Student: The target is a cupin type-2 domain-containing protein: MTADQRAAIVLRPGEGRAIDLGNFVMSLKVSGDDTGNAFSLLEAAEPADFGPPMHIHHDCGEAFFVLEGEYRIFVEADEFDCPAGSFIYIPSGLRHGFRVGPLPSRKLNLYAPAAMVGYFDALSAAITSGDVDPARLDEIARANAMEVVGPVPEGYL

The starting minibinder is: MRKRRYVVIRFKNKYLTRKQRRVLRRWFRYFRRNFKDLDLENKYFLYFLYFLQYMGLDFTVYEEEE

Backbone model:
């Protein structure tokens, strides 16, 4: 049995554990296991016009850093245009969502304390099987303290 | 007399794969069996729209009255 050693994690561009979400792939850079539950970090390369419904994370804050393209970010009643270089921090408990702009875009997703990797892994399994219903998706969300609360603002659906 | 509102999904895809067609039929059957009316405030319908994006379907959604 080898003893655990703390070591730096260095990833080159494009490296990380792939999470296949069908229409795009996320790349897991670090998990809670890597960071002592301090945070998790993923990279998302998302298609044009993609985005979730409005939702709440009950057990973590979420940050985005836009690497390429642009996102429209919704936080409560506010909207923000976020081109490459933008940083967005959303405290736990706030209603939020986004839409990718007119071109495919990339961003980092950070969750602090560490969260959401289990959500994306379970979602990946559901998407790749294709055999899932809305109740199962809701169960996956709730198991990861995520609550869907409504559509994004009119004009972005 | 009260007019009904309904949700319209308009797909832009030129071709649907066999898997995409199977998923759509399954989910439309699910909604027909389990819900009397659908609107954009129904979270299961939102999960459906979100799931369609992962499956690569390209669409617009709007509400209309009869």
């Amino acid at each position: 049995m080898t003893a655990d050693q703390r070591a730096a994690i260095v990833l080159r561009p494009g490296e990380g554990r792939a999470i296949d979400l069908g229409n795009f792939v996320m790349s897991l850079k670090v998990s809670g296991d890597d960071t002592g539950n301090a945070f998790s970090l993923l990279e998302a390369a998302e298609p044009a016009d993609f985005g979730p419904p409005m939702h709440i994370h009950h057990d973590c804050g979420e940050a985005f850093f836009v690497l390429e393209g642009e996102y429209r970010i919704f936080v409560e009643a506010d909207e923000f245009d976020c081109p490459a270089g933008s940083f967005i921090y959303i405290p736990s408990g706030l209603r939020h969502g986004f839409r990718v702009g007119p071109l495919p875009s990339r961003k980092l997703n950070l969750y602090a304390p560490a969260a959401m990797v289990g959500y994306f892994d379970a979602l990946s399994a559901a998407i790749t099987s294709g055999d899932v219903d809305p109740a199962r998706l809701d169960e996956i969300a709730r198991a990861n303290a995520m609550e869907v609360v409504g559509p994004v603002p009119e004009g972005y659906l | 007399m009260r007019k009904r509102r309904y949700v319209v999904i308009r797909f832009k895809n030129k071709y649907l794969t066999r898997k995409q067609r199977r998923v759509l039929r399954r989910w439309f059957r699910y909604f027909r069996r389990n819900f009397k009316d659908l609107d954009l405030e129904n979270k299961y319908f939102l999960y459906f729209l979100y799931f369609l994006q992962y499956m690569g379907l390209d669409f617009t959604v709007y509400e209309e009255e009869e």

Tutor: Every structure and every effect on binding described here is a computed prediction, not a measurement.

Student: What does p.Leu40Tyr + p.Tyr47Trp do to the binder?

Tutor: Its loop residue Leu40 touches target Leu157, while Tyr47, on its second helix, meets target Leu137, Ala141 and Val148 and hydrogen-bonds to Asp138. The predicted effect is neutral, so the starting design remains the baseline for comparison. The larger rings also reach target Pro151 and Tyr119, respectively, without a net benefit.

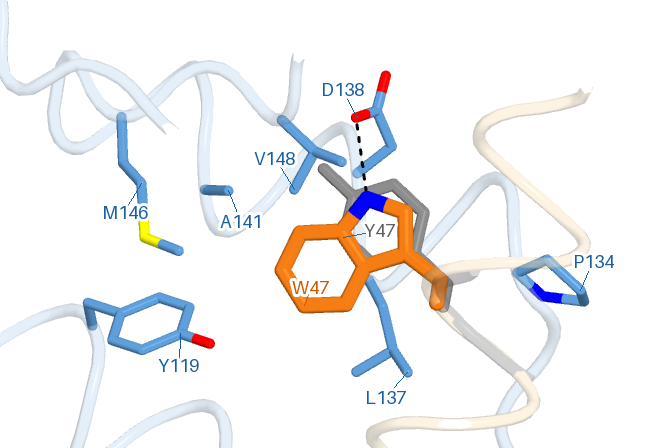
The p.Tyr47Trp change near target Tyr119 and Asp138, with the old side chain gray, the new one orange and target residues blue. Only one of the repeated predictions is pictured each time, with dashes for its possible hydrogen bonds; a bond that most other predictions lack is treated as absent in the text.

Student: What about p.Tyr47His, replacing that same tyrosine beside target Asp138?

Tutor: The predicted effect is positive, and this variant becomes the baseline. Histidine keeps the hydrogen bond but loses contact with target Ala141, so a compact polar ring may suit this acidic spot. Binder Lys43 and Tyr44 gain contacts too, though they do so in the neutral variant as well.

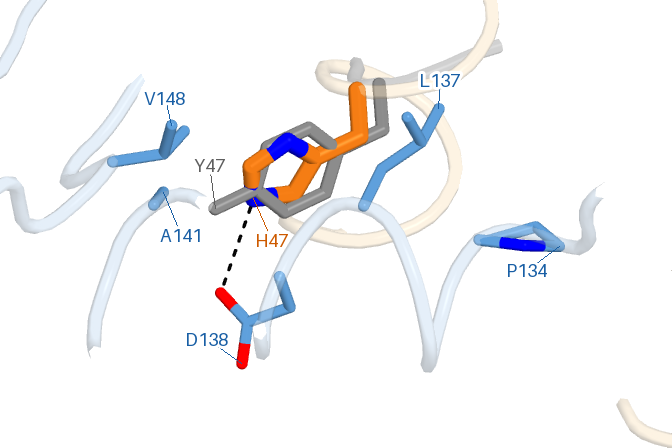
The p.Tyr47His change beside target Leu137, Asp138 and Val148.

Student: And p.Phe31Leu + p.Val61Ile?

Tutor: Phe31, on the binder's first helix, rests against target Pro134, and Val61, on its second strand, against target Leu157. This pair has a negative predicted effect and is dropped. Isoleucine keeps its contact, while leucine only grazes the proline, but either change could be responsible.

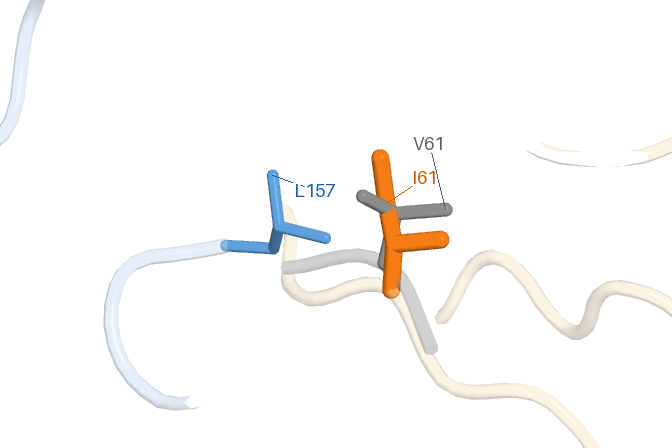
The p.Val61Ile change beside target Leu157.

Student: How does p.Leu46Phe + p.His47Trp fare?

Tutor: Binder Leu46 lies against target Pro53, Val148, Gly150 and Pro151, and binder His47 bonds to target Asp138. The predicted effect is strongly negative, so the baseline stays. Those contacts survive, and tryptophan adds target Tyr119, Pro134 and Ala141. Adjacent bulky rings may crowd the second helix against the target.

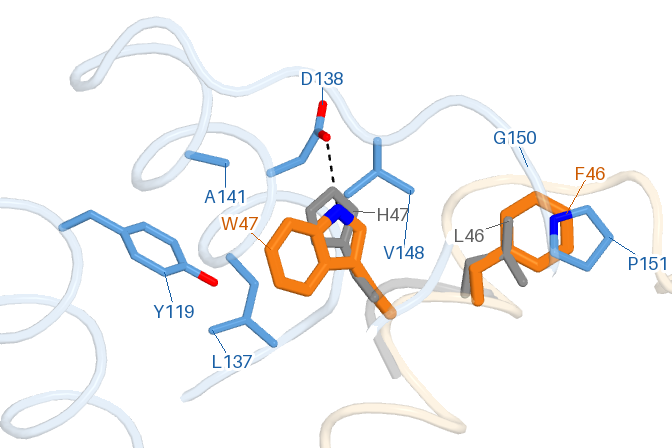
The p.Leu46Phe + p.His47Trp changes among target Tyr119, Asp138, Val148 and Pro151.

Student: What happens with p.Lys43Tyr?

Tutor: Lys43, on the binder's second helix, forms a salt bridge with target Asp138, close to target Arg142. The change is rejected, with a strongly negative predicted effect. Tyrosine hydrogen-bonds to the aspartate, but the charge pairing is gone, and binder His47 loses its own bond there. Those losses probably outweigh any relief from repulsion by the arginine.

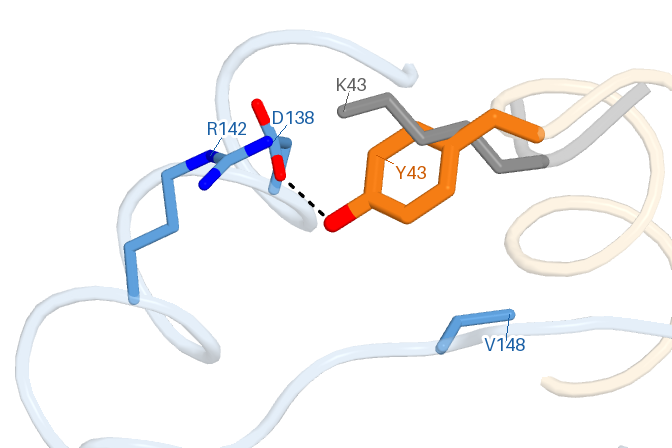
The p.Lys43Tyr change near target Asp138, Arg142 and Val148.

Student: And p.Phe51Met, further along that helix?

Tutor: Binder Phe51 sits in a hydrophobic patch of target Ala126, Ile127, Val132 and Leu137. The predicted effect is neutral, and phenylalanine stays. Methionine reaches all of these but the alanine, suggesting that a flexible nonpolar chain can stand in for the ring.

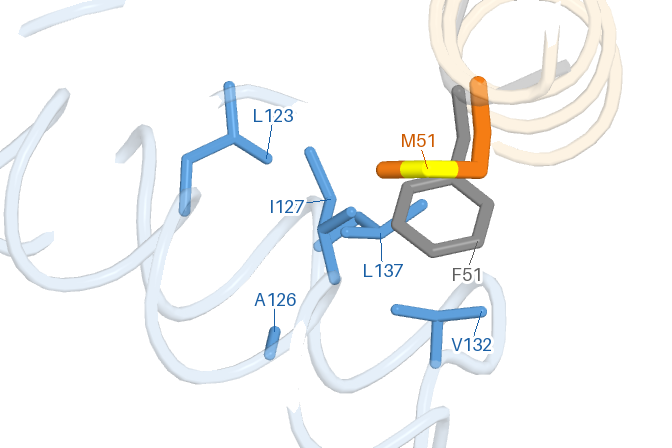
The p.Phe51Met change among target Ala126, Ile127, Val132 and Leu137.

Student: What about p.Leu46Pro, replacing the leucine that spans target Pro53, Val148, Gly150 and Pro151?

Tutor: Here the predicted effect is strongly negative, and leucine is retained. Proline loses target Gly150 and Pro151, and binder Lys43 loses its salt bridge. Lacking a backbone amide hydrogen, proline may distort the helix and displace its neighbors.

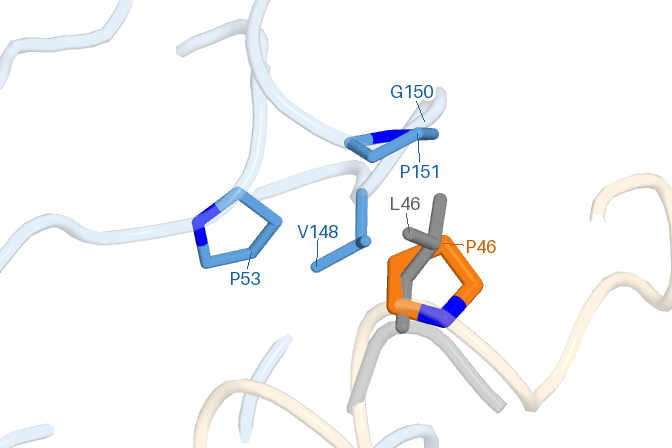
The p.Leu46Pro change beside target Pro53, Val148, Gly150 and Pro151.

Student: What does p.Arg26His do?

Tutor: Arg26, on the binder's first helix, makes a salt bridge with target Asp131. With a neutral predicted effect, the baseline stands. Histidine gives up the bridge and merely brushes target Val132 and Asp133. This charge pair seems dispensable, perhaps because water competes for it.

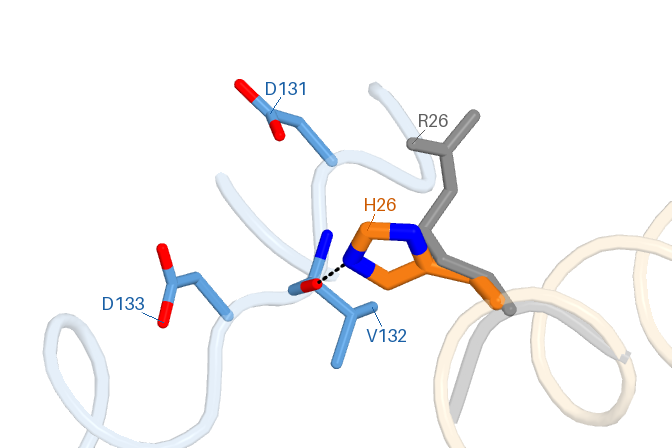
The p.Arg26His change near target Asp131, Val132 and Asp133.

Student: And p.Val61Ile alone, where valine touches target Leu157?

Tutor: Its predicted effect is negative, so valine stays. Although larger, isoleucine now hardly reaches that leucine, possibly because its shape fits the strand's surroundings less well. This change could explain the earlier paired result without any cost from p.Phe31Leu.

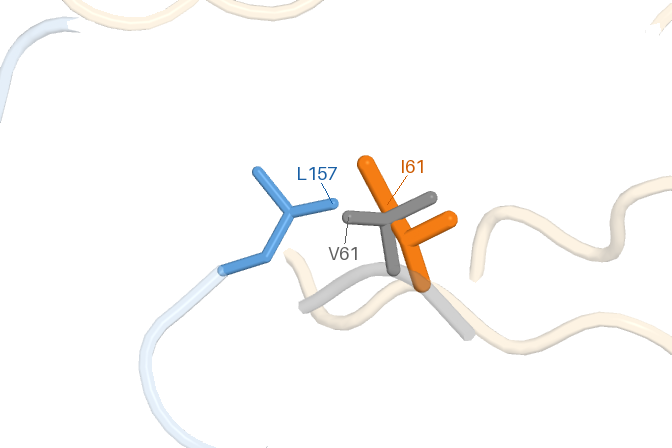
The p.Val61Ile change next to target Leu157.

Student: How about p.Leu46Asn, again at the leucine facing target Val148 and its neighbors?

Tutor: The predicted effect is neutral, leaving the baseline as it is. Asparagine loses target Val148 but keeps Pro53, Gly150 and Pro151. The position apparently does not require a hydrophobic side chain, and a polar one of similar size can serve.

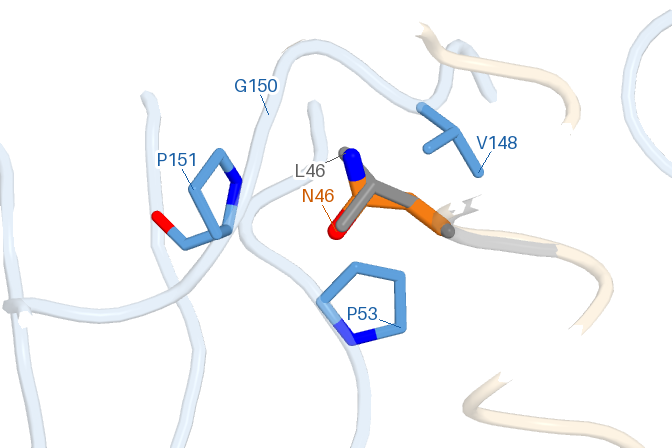
The p.Leu46Asn change among target Pro53, Val148, Gly150 and Pro151.

Student: What comes of p.Phe51Ala + p.Gln53Arg?

Tutor: Binder Phe51 fills the patch around target Ile127, while binder Gln53 touches target Phe50 and hydrogen-bonds to the backbone of target Gly51. Together the changes have a negative predicted effect, and neither is kept. Alanine scarcely reaches the patch, and arginine loses that bond and approaches target Arg99. Lost packing, charge repulsion or both may be the cause.

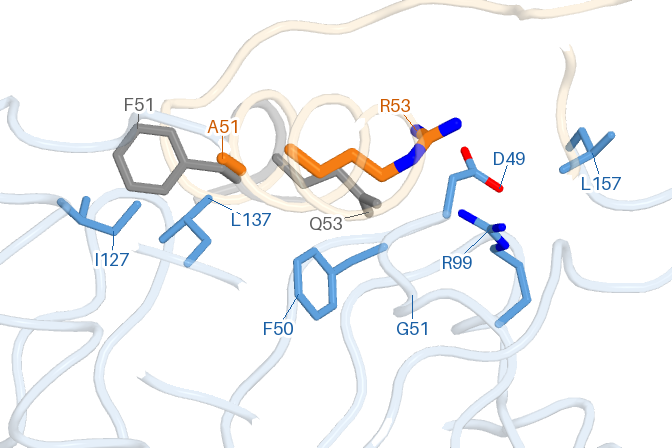
The p.Phe51Ala + p.Gln53Arg changes with target Phe50, Gly51, Arg99 and Ile127.

Student: And p.Lys19Leu + p.Leu46Thr?

Tutor: Lys19, on the binder's first helix, hydrogen-bonds to the target backbone at Ile127 and Thr128, and binder Leu46 reaches target Pro53 and Pro151. The predicted effect is negative, so both are retained. A leucine side chain cannot make those bonds, and threonine touches only target Val148 and Gly150. Either loss could matter.

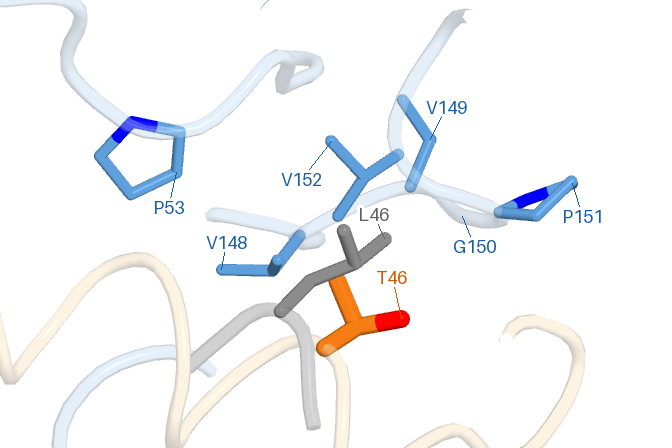
The p.Leu46Thr change near target Pro53, Val148, Gly150 and Pro151.

Student: What about p.Tyr30Ala + p.Leu46Trp?

Tutor: Binder Tyr30 leans on target Pro134, and binder Leu46 occupies the same patch as before. A strongly negative predicted effect rules this variant out. Alanine leaves the proline, tryptophan trades target Pro53 for Val149, and binder Val61 loses target Leu157. Removing one ring and adding another may shift how the binder sits.

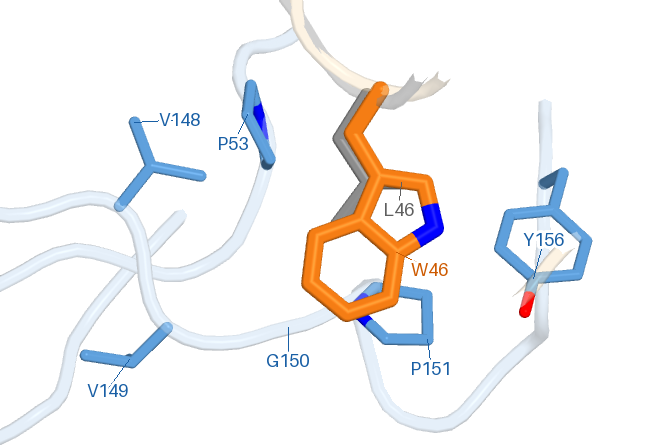
The p.Leu46Trp change with target Pro53, Val148, Val149 and Pro151.

Student: How does p.Tyr54Phe fare?

Tutor: Tyr54, on the binder's second helix, nestles among target Leu21, Phe24, Phe50, Leu123 and Ile127, with a backbone hydrogen bond to target Asn23. The predicted effect is positive, so this change joins p.Tyr47His in the baseline. The contacts are unchanged and do not explain the gain. Plausibly, this oily pocket favors a ring with no hydroxyl to strip of water.

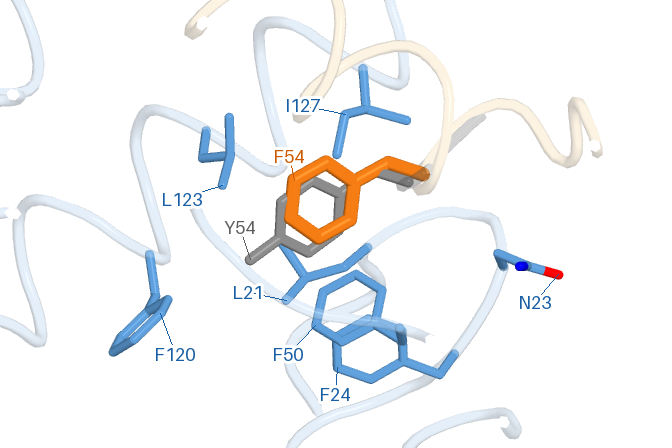
The p.Tyr54Phe change among target Leu21, Phe24, Phe50, Leu123 and Ile127.

Student: And p.Trp27Ile + p.Tyr50Val?

Tutor: Binder Trp27 covers target Val132, Asp133, Pro134 and Leu137 and hydrogen-bonds to the valine's backbone. Binder Tyr50 lies along target Phe50 through Pro53. The pair's predicted effect is negative, and it is discarded. Isoleucine retains only target Pro134, and valine only target Pro52 and Pro53. These short, branched side chains probably cover too little surface, though their shares cannot be separated.

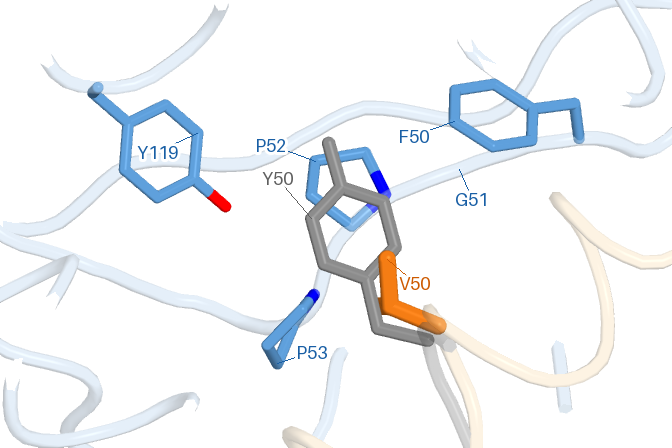
The p.Tyr50Val change beside target Phe50, Gly51, Pro52 and Pro53.

Student: What does p.Glu41Asp do?

Tutor: Glu41, in a binder loop, only skims target Gly150 and Pro151. The predicted effect is neutral, and the baseline holds. Aspartate keeps the charge and just grazes the proline, as might be expected at the edge of an interface.

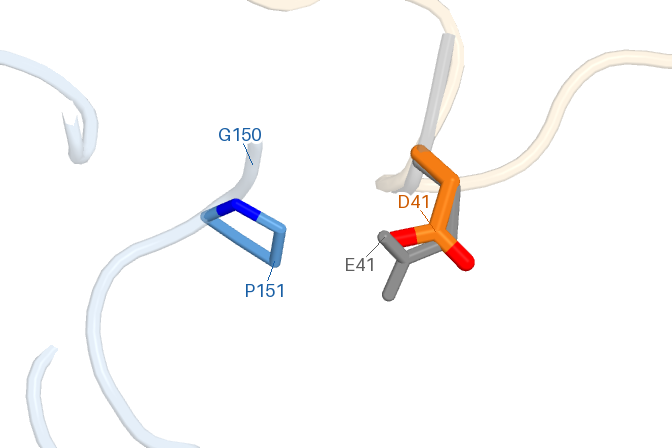
The p.Glu41Asp change near target Gly150 and Pro151.

Student: And p.Glu41Gln, at that same glancing contact?

Tutor: Neutral again describes the predicted effect, so glutamate stays. Glutamine settles more closely against target Pro151, but neither that contact nor the charge seems to matter much.

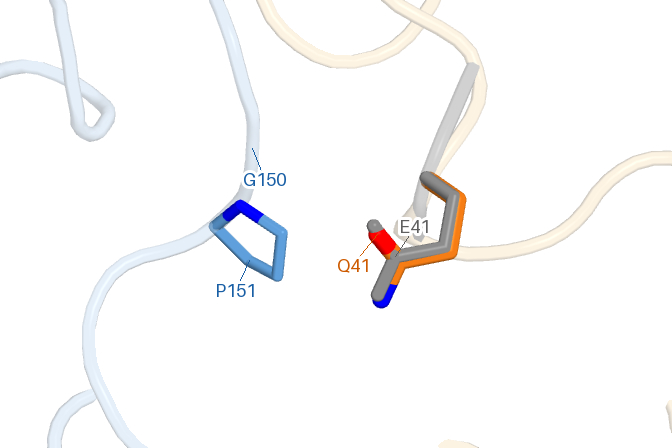
The p.Glu41Gln change near target Gly150 and Pro151.

Student: What about p.Tyr50Trp, replacing the ring along target Phe50 through Pro53?

Tutor: It has a neutral predicted effect and is not carried forward. Tryptophan loses target Gly51 but keeps Phe50, Pro52 and Pro53, suggesting that either broad aromatic face can cover this stretch.

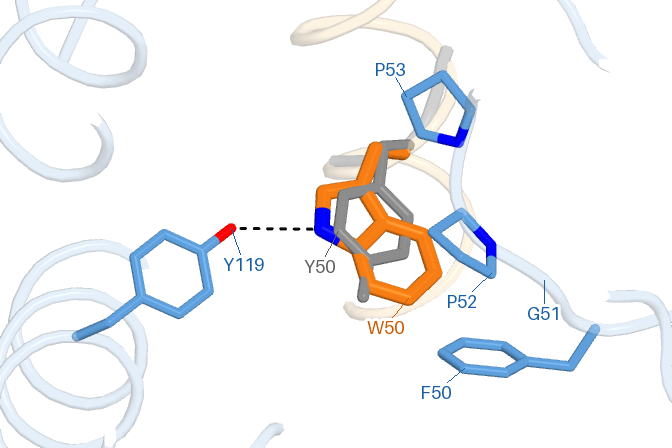
The p.Tyr50Trp change beside target Phe50, Pro52 and Pro53.

Student: How about p.Lys19His + p.Trp27Phe?

Tutor: Both old residues hydrogen-bond to the target backbone, the lysine at Ile127 and Thr128 and the tryptophan at Val132. The predicted effect is positive, and both changes enter the baseline. Histidine keeps only the bond to target Ile127, while phenylalanine preserves the packing without the hydrogen bond. Binder Val23, Arg26 and Tyr30 gain contacts with target Gly130, Val132 and Ala135, respectively. The first helix may therefore sit more snugly, though neither change can be credited alone.

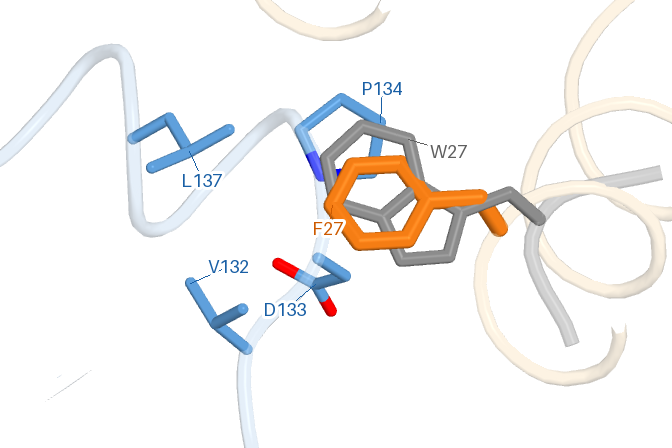
The p.Trp27Phe change among target Val132, Asp133, Pro134 and Leu137.

Student: Which design is best overall?

Tutor: The one carrying p.Lys19His + p.Trp27Phe + p.Tyr47His + p.Tyr54Phe. Against the start, its predicted effect is strongly positive, and its interface is modelled with confidence.

Its sequence is: MRKRRYVVIRFKNKYLTRHQRRVLRRFFRYFRRNFKDLDLENKYFLHFLYFLQFMGLDFTVYEEEE

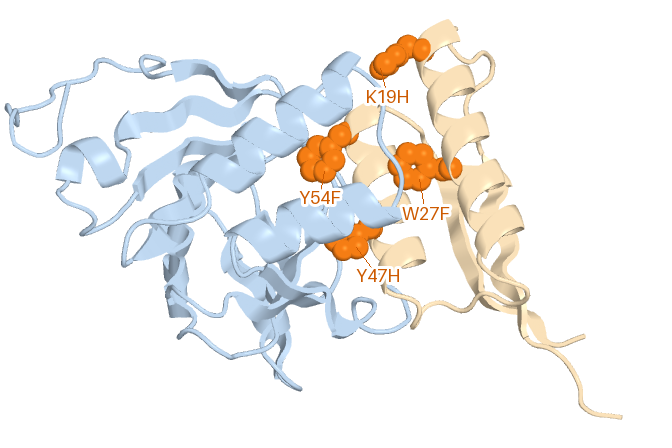
The final complex, with the target pale blue, the binder pale orange and side chains that differ from the start as orange spheres.

Student: So what does this target want from a binder?

Tutor: The predictions favor two helices with nonpolar faces and a few polar anchors. On the binder's second helix, that means phenylalanine at 54, a sizeable nonpolar residue at 51, a broad aromatic at 50, and Lys43 and His47 engaging target Asp138. Leucine or asparagine serves at 46. On its first helix, they favor His19 and Phe27 together, with Tyr30 and Phe31 remaining against target Pro134. Binder positions 26 and 41 appear tolerant.

They argue against proline at binder position 46, tyrosine at 43 and isoleucine at 61. With less certainty, since the evidence comes from paired changes, they also discourage large rings at 46, arginine at 53, and small side chains in place of the aromatics at 27, 30, 50 and 51.